A nanobody against a strand-rich site on P30636

How do you grip a protein surface that mixes exposed backbone, greasy side chains and charges? Backbone groups need hydrogen-bond partners in the right geometry, hydrocarbon prefers to be covered, and charges give up their water reluctantly. That is the problem a nanobody faces at this site on our target, the protein with UniProt accession P30636.

Here is the target: MSKKLKPFEILEDSCASVCIWLNGEPTAISNRAENLWNKAKYRVATDGAVNEILKRKSFVEWPHIICGDFDSINKQIDTKNAKVVHLPDQDYTDLSKSVQWCLEQKTLTSWEFENIVVLGGLNGRFDHTMSTLSSLIRFVDSQTPVIVLDSRNLVLAVPTGDSNLDVNLEMTTKMCGIIPIVQKETIVSSIGLKYEMENLALEFGKLISTSNEVTTSQVFLKSSSSLIFSIELENWVYKLDSL

And here is the starting nanobody: EVQLVESGGGLVQPGRSLTLSCAASGFTFSSYAYGWYRQAPGKQRELVAAIYEKGKLYADSVRGRFTISRDNAKNSIYLQMNSLRPEDTALYYCARYTTGSWVSSGFDYWGQGTQVTVSS

The two are predicted to dock like this:
């Protein structure tokens, strides 16, 4: 029953990932995120991300896939060698449709990858950030982990039950949050945090765990519902600027 | 109206125990979460332990040595402190929460504090 979560594997050289570039604010994309994009085995851009990728064409590789619900006028945009995929379903968000499409490629086209990494979706319009968190919860039980990353944050969903979370302490400030975003009381126990929880009732609108801190490279979480776990990444450029 | 009154502090030798108490009045006691904070000279106030219903939270530095509890019938919160160390020397505060985060916000009332000094 214990699930092993290895969210920092996406930052290692040997990990095969799909990287999805959502619409995002330009300042949300870091050198780390550009490196992740360029190293990804499969690069998938939503239609709203294409302009930002064009602005960065000297630093980032072109997508393998451009997806979304394009209007017909945009067919004149030079997609170069990217495959265009239409995801017209109006019942789901761009992120949810993109993740689902990528997961389907494992069986339909024999794509092989270990993680889905999402760039963007944590900045800009706040309702889009909430939609990103909703999508993380939707895919929490996927065999393929979904991880969202921006310049300062690594964010994932933690499933109900027991989880062991591997943390690369050299890549993080260790500051973390455990957010009970599912709309019910969530009982949490933990090992490996500065503030340990013992059957503590968390609930959005009542009690949440922010400004907690990982103390070990192995964090145990037991939860009665799915959670959002966030951890702050070490930011090189920020540290150099503060000197 | 709302009052949190800490007691039980004192001077003790390392390795000994103390129990802190916090008596609450002026509100419906059972509706809230409570925490113990401490502040050593020249340092920031830090969360030590918290309790909400049956659930508990402990700072890693005190886990296994300190136990928080509550008695709804007596409108009281307790901190049992065992195996005391000199670094536990601080002014200890009881706090009441309504919402928020255990580390940052959500506190709407604090007690006056009770001093704990651990020295040989």
């Amino acid at each position: 029953m214990s699930k092993k979560l290895k969210p920092f594997e996406i930052l290692e050289d040997s990990c095969a990932s799909v990287c999805i570039w959502l619409n995002g604010e330009p300042t949300a994309i870091s050198n780390r995120a550009e490196n992740l994009w360029n190293k990804a085995k499969y690069r998938v851009a939503t239609d709203g991300a294409v302009n930002e990728i064009l602005k960065r064409k000297s630093f980032v590789e072109w997508p393998h896939i451009i997806c979304g619900d394009f209007d017909s006028i945009n067919k004149q945009i030079d997609t170069k060698n990217a495959k265009v995929v239409h995801l017209p379903d109006q019942d789901y968000t761009d992120l949810s449709k993109s993740v689902q499409w990528c997961l389907e490629q494992k069986t339909l086209t024999s794509w092989e990858f270990e993680n889905i990494v999402v760039l963007g979706g944590l900045n800009g319009r706040f309702d889009h950030t909430m939609s990103t968190l909703s999508s993380l919860i939707r895919f929490v039980d996927s065999q393929t982990p979904v991880i969202v990353l921006d310049s300062r944050n690594l964010v994932l969903a933690v499933p109900t039950g027991d989880s062991n979370l591997d943390v690369n302490l050299e890549m993080t400030t260790k500051m973390c949050g455990i957010i009970p975003i599912v709309q019910k009381e969530t009982i949490v126990s933990s090992i490996g945090l500065k503030y340990e929880m013992e059957n503590l009732a968390l609930e959005f609108g009542k009690l949440i765990s922010t400004s907690n801190e990982v103390t070990t490279s192995q964090v145990f979480l037991k939860s009665s519902s799915s959670l959002i776990f966030s951890i702050e990444l070490e930011n090189w450029v920020y540290k150099l600027d503060s000197l | 109206e709302v009052q949190l009154v800490e007691s039980g502090g004192g001077l003790v030798q390392p390795g000994r125990s103390l129990t802190l108490s916090c008596a609450a009045s002026g509100f419906t006691f059972s509706s809230y979460a409570y925490g113990w904070y401490r502040q050593a000279p020249g340092k920031q106030r830090e969360l030590v332990a918290a309790i909400y219903e049956k659930g508990k939270l402990y700072a890693d530095s005190v886990r296994g040595r300190f136990t928080i509890s509550r008695d709804n019938a007596k409108n009281s919160i307790y901190l049992q402190m065992n195996s005391l160390r000199p670094e536990d020397t601080a002014l200890y505060y009881c706090a009441r929460y309504t919402t928020g985060s255990w580390v940052s916000s959500g506190f709407d009332y604090w007690g006056q504090g009770t001093q704990v000094t651990v020295s040989s």

Every structure and outcome here is computed, with nothing measured in a lab. Numbering runs sequentially along each chain and follows no antibody scheme.

At the start, binder K56, Y58 and D60 pair their backbones with target E198, E196 and K194. Binder L47, L57, A59 and V103 gather around target Y195, while binder W102 rests on target L207. Each variant is built on, and compared with, the best design so far, which we call the reference.

We begin with A33Y+Y52W, and predicted affinity improves. In CDR2, the tyrosine at 52 lay against target A201, whereas tryptophan covers target L200 and L207, a natural match for a broad ring. Binder K54 gains a salt bridge to target E185 and a backbone hydrogen bond to A201, and binder E53 no longer sits near E185's like charge. Y33, in CDR1, makes no lasting contact, but we cannot divide the credit. Both substitutions enter the reference.

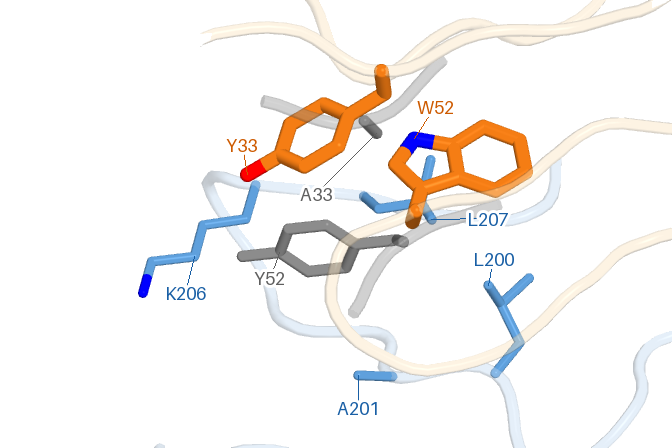
A33Y+Y52W is shown with old side chains in gray, new ones in orange, and target L200, A201, K206 and L207 in blue. Only one of the repeated predictions is pictured each time, with dashes for its possible hydrogen bonds; a bond that most other predictions lack is treated as absent in the text.

With W52I in place, the binder is expected to bind far worse. The ring that covered the two target leucines is gone, and the nanobody can no longer be placed reliably. Isoleucine is hydrophobic too, so the position probably needs an aromatic ring's reach and flat shape. W52 stays.

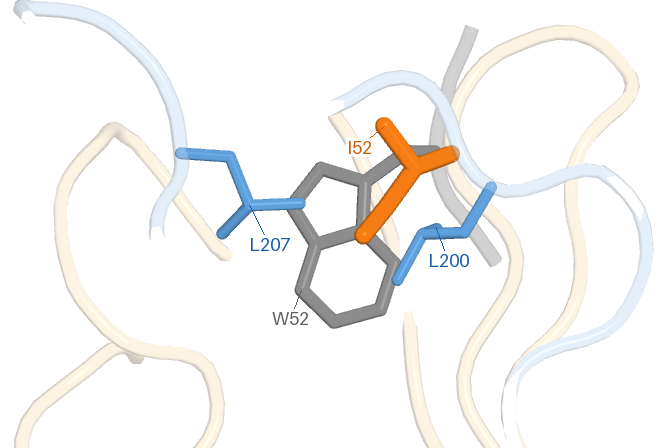
W52I is shown beside target L200 and L207.

Next is W52S+T99E, and modelled binding is greatly diminished. Serine only grazes target L200 and A201, and binder K54 loses its hold on E185 and A201. In CDR3, position 99 merely brushes the target as either residue. A missing ring would again explain the result, although the glutamate may contribute. We keep neither.

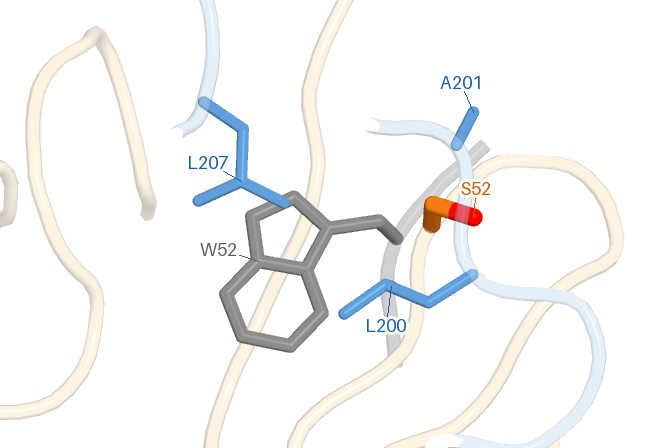
W52S is shown with target L200, A201 and L207.

Predicted affinity after W52Y+K56R is improved. The restored tyrosine now covers target L200 and L207, as tryptophan did, so either ring seems able to serve. Arginine at 56 keeps lysine's backbone bond to target E198, and binder W102 gains a hydrogen bond to the backbone of target T210. We cannot say which substitution helps, and the pair becomes the reference.

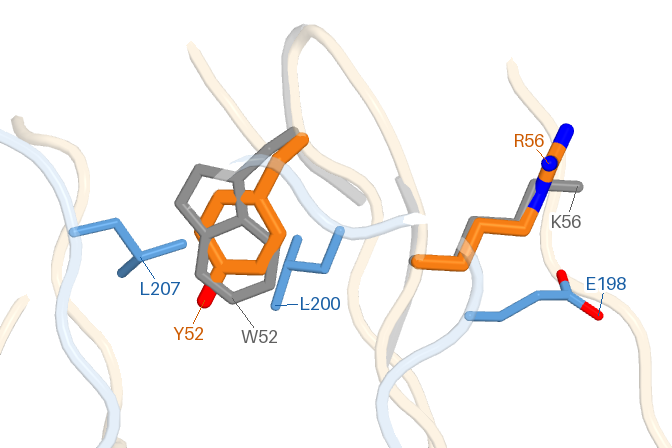
W52Y+K56R is shown with target E198, L200 and L207.

With Y58N+W102L, the prediction is that the binder probably binds worse. In CDR2, asparagine keeps the backbone bond to target E196 and trades packing against E198 for a hydrogen bond. In CDR3, tryptophan spread across target Y195, M197, L207 through T210, and N212. Leucine still reaches M197, L207 and S209, and adds L200 and a backbone bond to I208, but gives up Y195, T210 and N212. The narrower coverage may be the cost, and the reference stands.

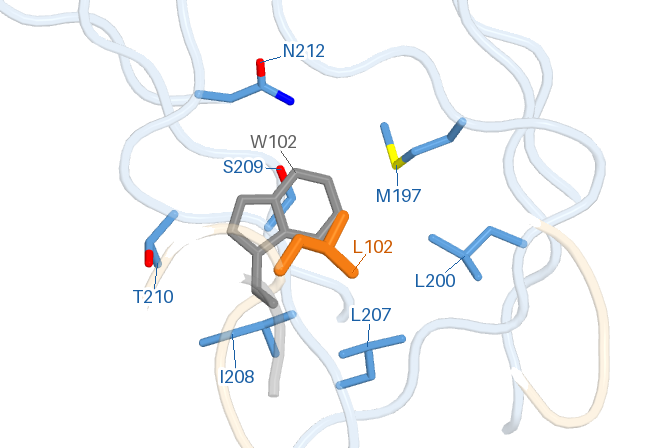
W102L is shown among target M197, L200, L207 through T210, and N212.

For E53Y+R56K+A59V, computed binding is sharply diminished. Within CDR2, position 53 has no stable contact either way, 56 keeps its backbone bond, and valine settles against target K194 and Y195, where alanine only skimmed K194. However, binder Y52 slips from the target leucines to A201, while binder Y33 meets target K206 and L207. That rearrangement may be the trouble, though we cannot assign it to one substitution. The variant is dropped.

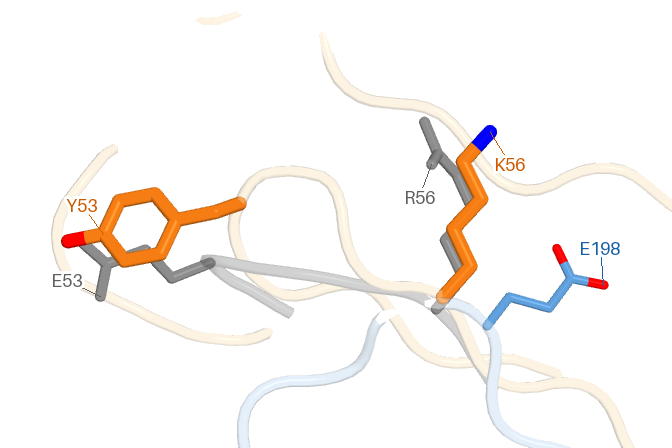
E53Y and R56K are shown with target E198.

Affinity after G55V is predicted to fall steeply. This CDR2 glycine lay in light contact with target E198, N199 and L200, and with valine no dependable binding arrangement emerges. Glycine fits tight spaces and adopts backbone angles that other residues resist, and either property could matter here. We keep it.

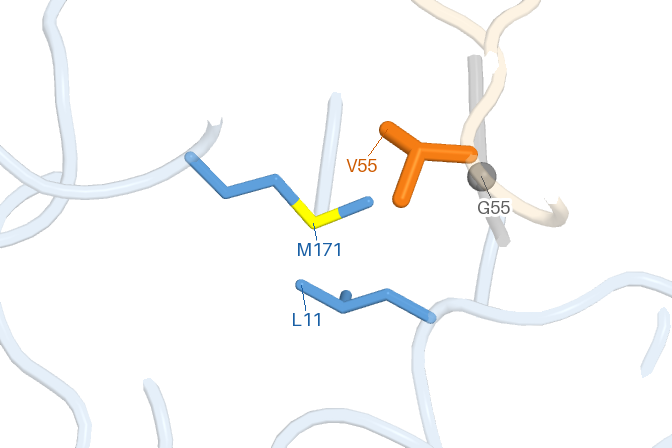
G55V is shown with the old binder laid onto the new pose, near target L11 and M171.

With R56K+S104P in place, the binder is expected to bind slightly better. Position 56 holds the same backbone bond to target E198, and neither serine nor proline at 104 engages the target steadily. Binder W102 adds packing against target L200, perhaps through a small shift in CDR3. This is our new reference.

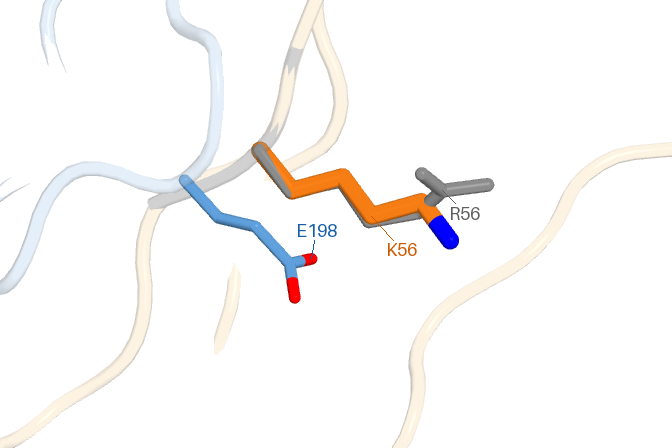
R56K is shown beside target E198.

Now take K54L+G55R+K56R, where modelled binding is greatly diminished. This stretch of CDR2 supplied the salt bridge to target E185 and backbone bonds to A201 and E198, and now the whole placement is uncertain. Arginine at 56 was tolerated earlier, so suspicion falls on losing the glycine, and possibly the charge at 54. None of these is retained.

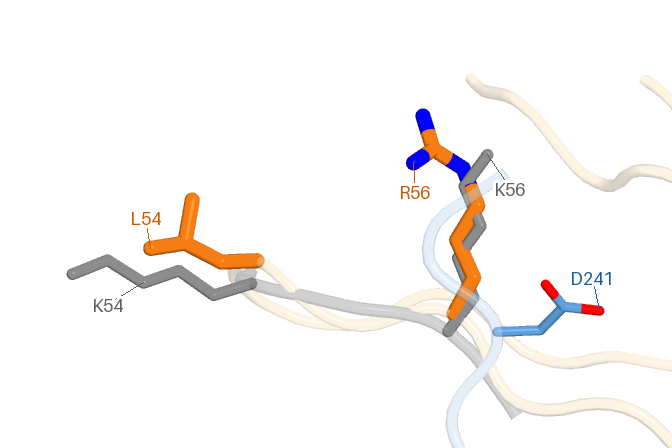
K54L and K56R are shown with the old binder laid onto the new pose, near target D241.

Predicted affinity after A59V+T99K+P104S is slightly improved. Valine, like alanine, just brushes target K194, position 99 has no regular partner before or after, and the restored serine lightly touches target S211. Binder L57 even loses contact with target M197, so the contacts do not explain the gain. All three carry forward, which suggests that A59V alone did not cause the earlier drop.

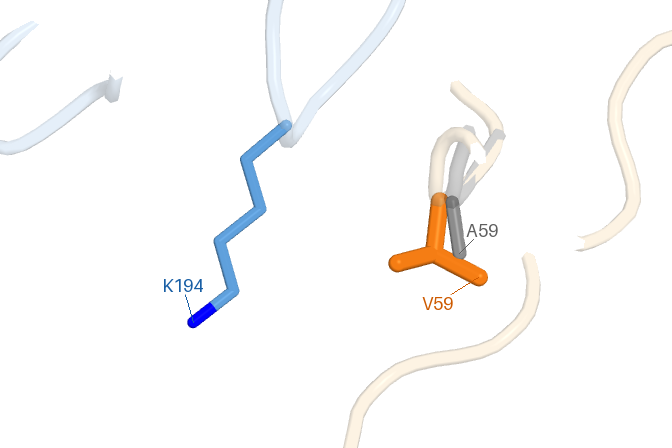
A59V is shown beside target K194.

With S31D+T98P+K99S, the binder is expected to bind about the same. These CDR1 and CDR3 positions make no sustained target contact in either form, which may be why they tolerate changes in charge and flexibility. The reference is unchanged.

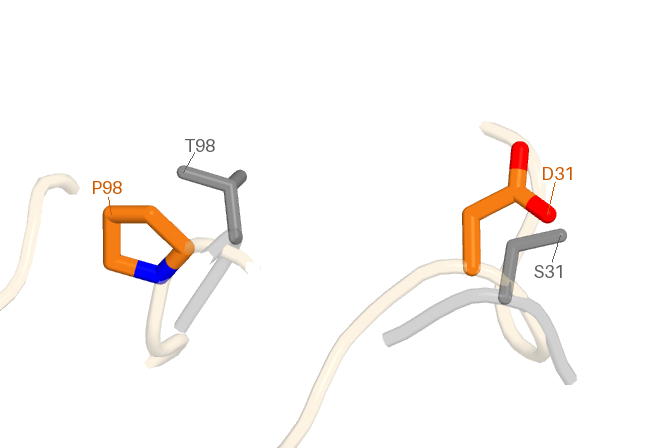
S31D and T98P are shown, with no target residue close enough to draw.

In K54Y+Y58R+W102L, computed binding is diminished. Tyrosine at 54 keeps the backbone bond to target A201 but loses the salt bridge to E185. Arginine at 58 exchanges ring packing on target E198 for salt bridges to E196 and E198. Leucine at 102 retains only target L207, losing Y195, M197, S209 and the bond to T210. The new charge pairs apparently fail to repay these losses, so we keep the reference.

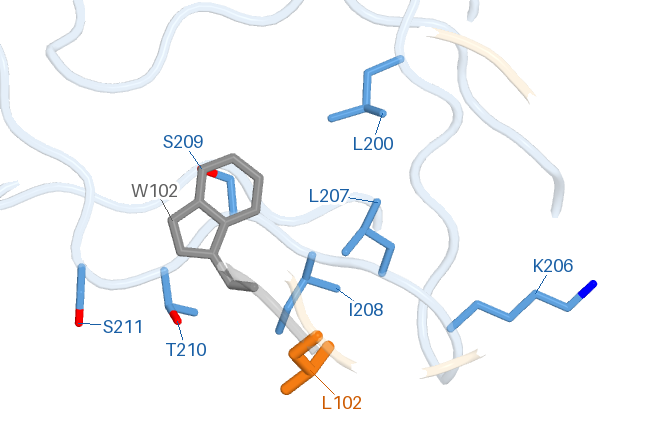
W102L is shown with target L200 and K206 through S211.

Predicted affinity after S31D+K99T+S105E is essentially unchanged. None of these positions holds the target before or after. Elsewhere, binder L57 and V59 gain packing, while binder Y58 and R63 lose some and W102 loses its bond to target T210. Those shifts may cancel, and the variant is not adopted.

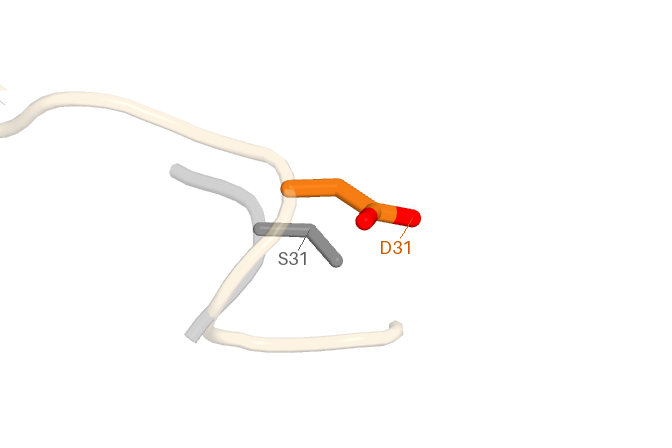
S31D is shown, with no target residue near enough to include.

With K99T+V103T+S104D in CDR3, the binder is expected to bind worse. T99 now rests against target K206, and position 104 grazes target T210 instead of S211. Threonine at 103 keeps valine's contact with target Y195 and adds S211 and a hydrogen bond to the T210 backbone. Binder G100 and S101 also gain hydrogen bonds, while W102 loses its own and R63 leaves target I191. New polar contacts may not repay the water they displace, but no substitution is isolated here. The reference holds.

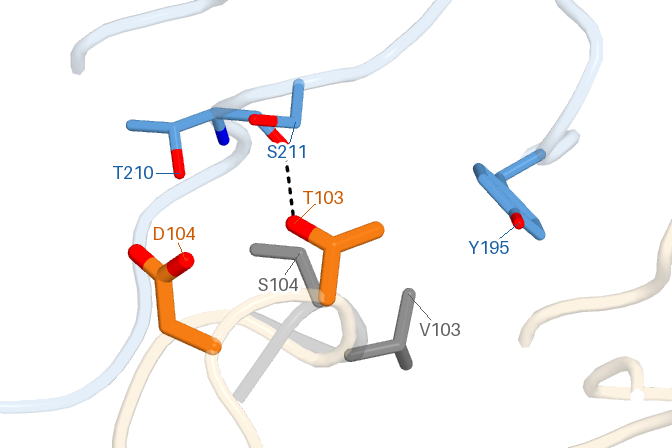
V103T and S104D are shown with the old binder laid onto the new pose, beside target Y195, T210 and S211.

The best design overall is therefore the one reached through A59V+T99K+P104S: EVQLVESGGGLVQPGRSLTLSCAASGFTFSSYYYGWYRQAPGKQRELVAAIYEKGKLYVDSVRGRFTISRDNAKNSIYLQMNSLRPEDTALYYCARYTKGSWVSSGFDYWGQGTQVTVSS

Its net difference from the start is just A33Y+A59V+T99K, yet it is predicted to bind far better, with a confidently modelled interface. None of the three makes a firm target contact, so they may act by influencing how the loops sit.

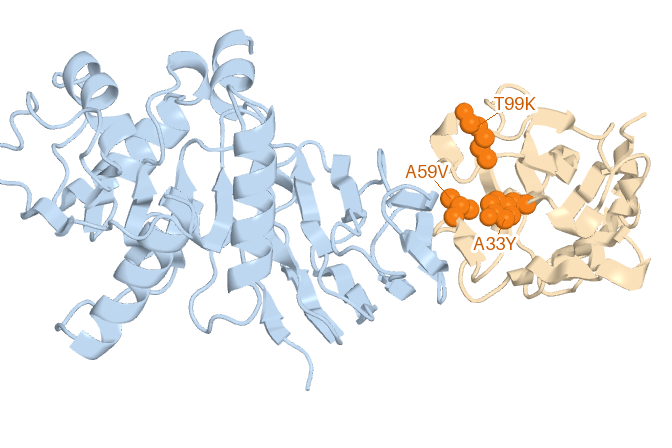
The final complex is shown with the target in pale blue, the binder in pale orange, and side chains that differ from the start as orange spheres.

So what does this target want? The predictions favor backbone pairing from binder 54, 56, 58 and 60 to target A201, E198, E196 and K194. Along that stretch they favor lysine at 54 facing target E185, glycine at 55, and lysine or arginine at 56. They favor an aromatic ring at binder 52 over target L200 and L207, and probably tryptophan at 102 and tyrosine at 58, although those two were only changed together. Hydrophobic binder L47, L57 and V103 surround target Y195, and binder R63 lies against target I191 and E196.

The predictions argue against a small or aliphatic residue at binder 52, a bulky one at 55 and, less certainly, a smaller one at 102 or added polarity at 103 and 104. Binder 31, 98, 99 and 105 appear to leave more freedom. Extra salt bridges and hydrogen bonds do not reliably improve predicted binding when they come at the expense of existing contacts.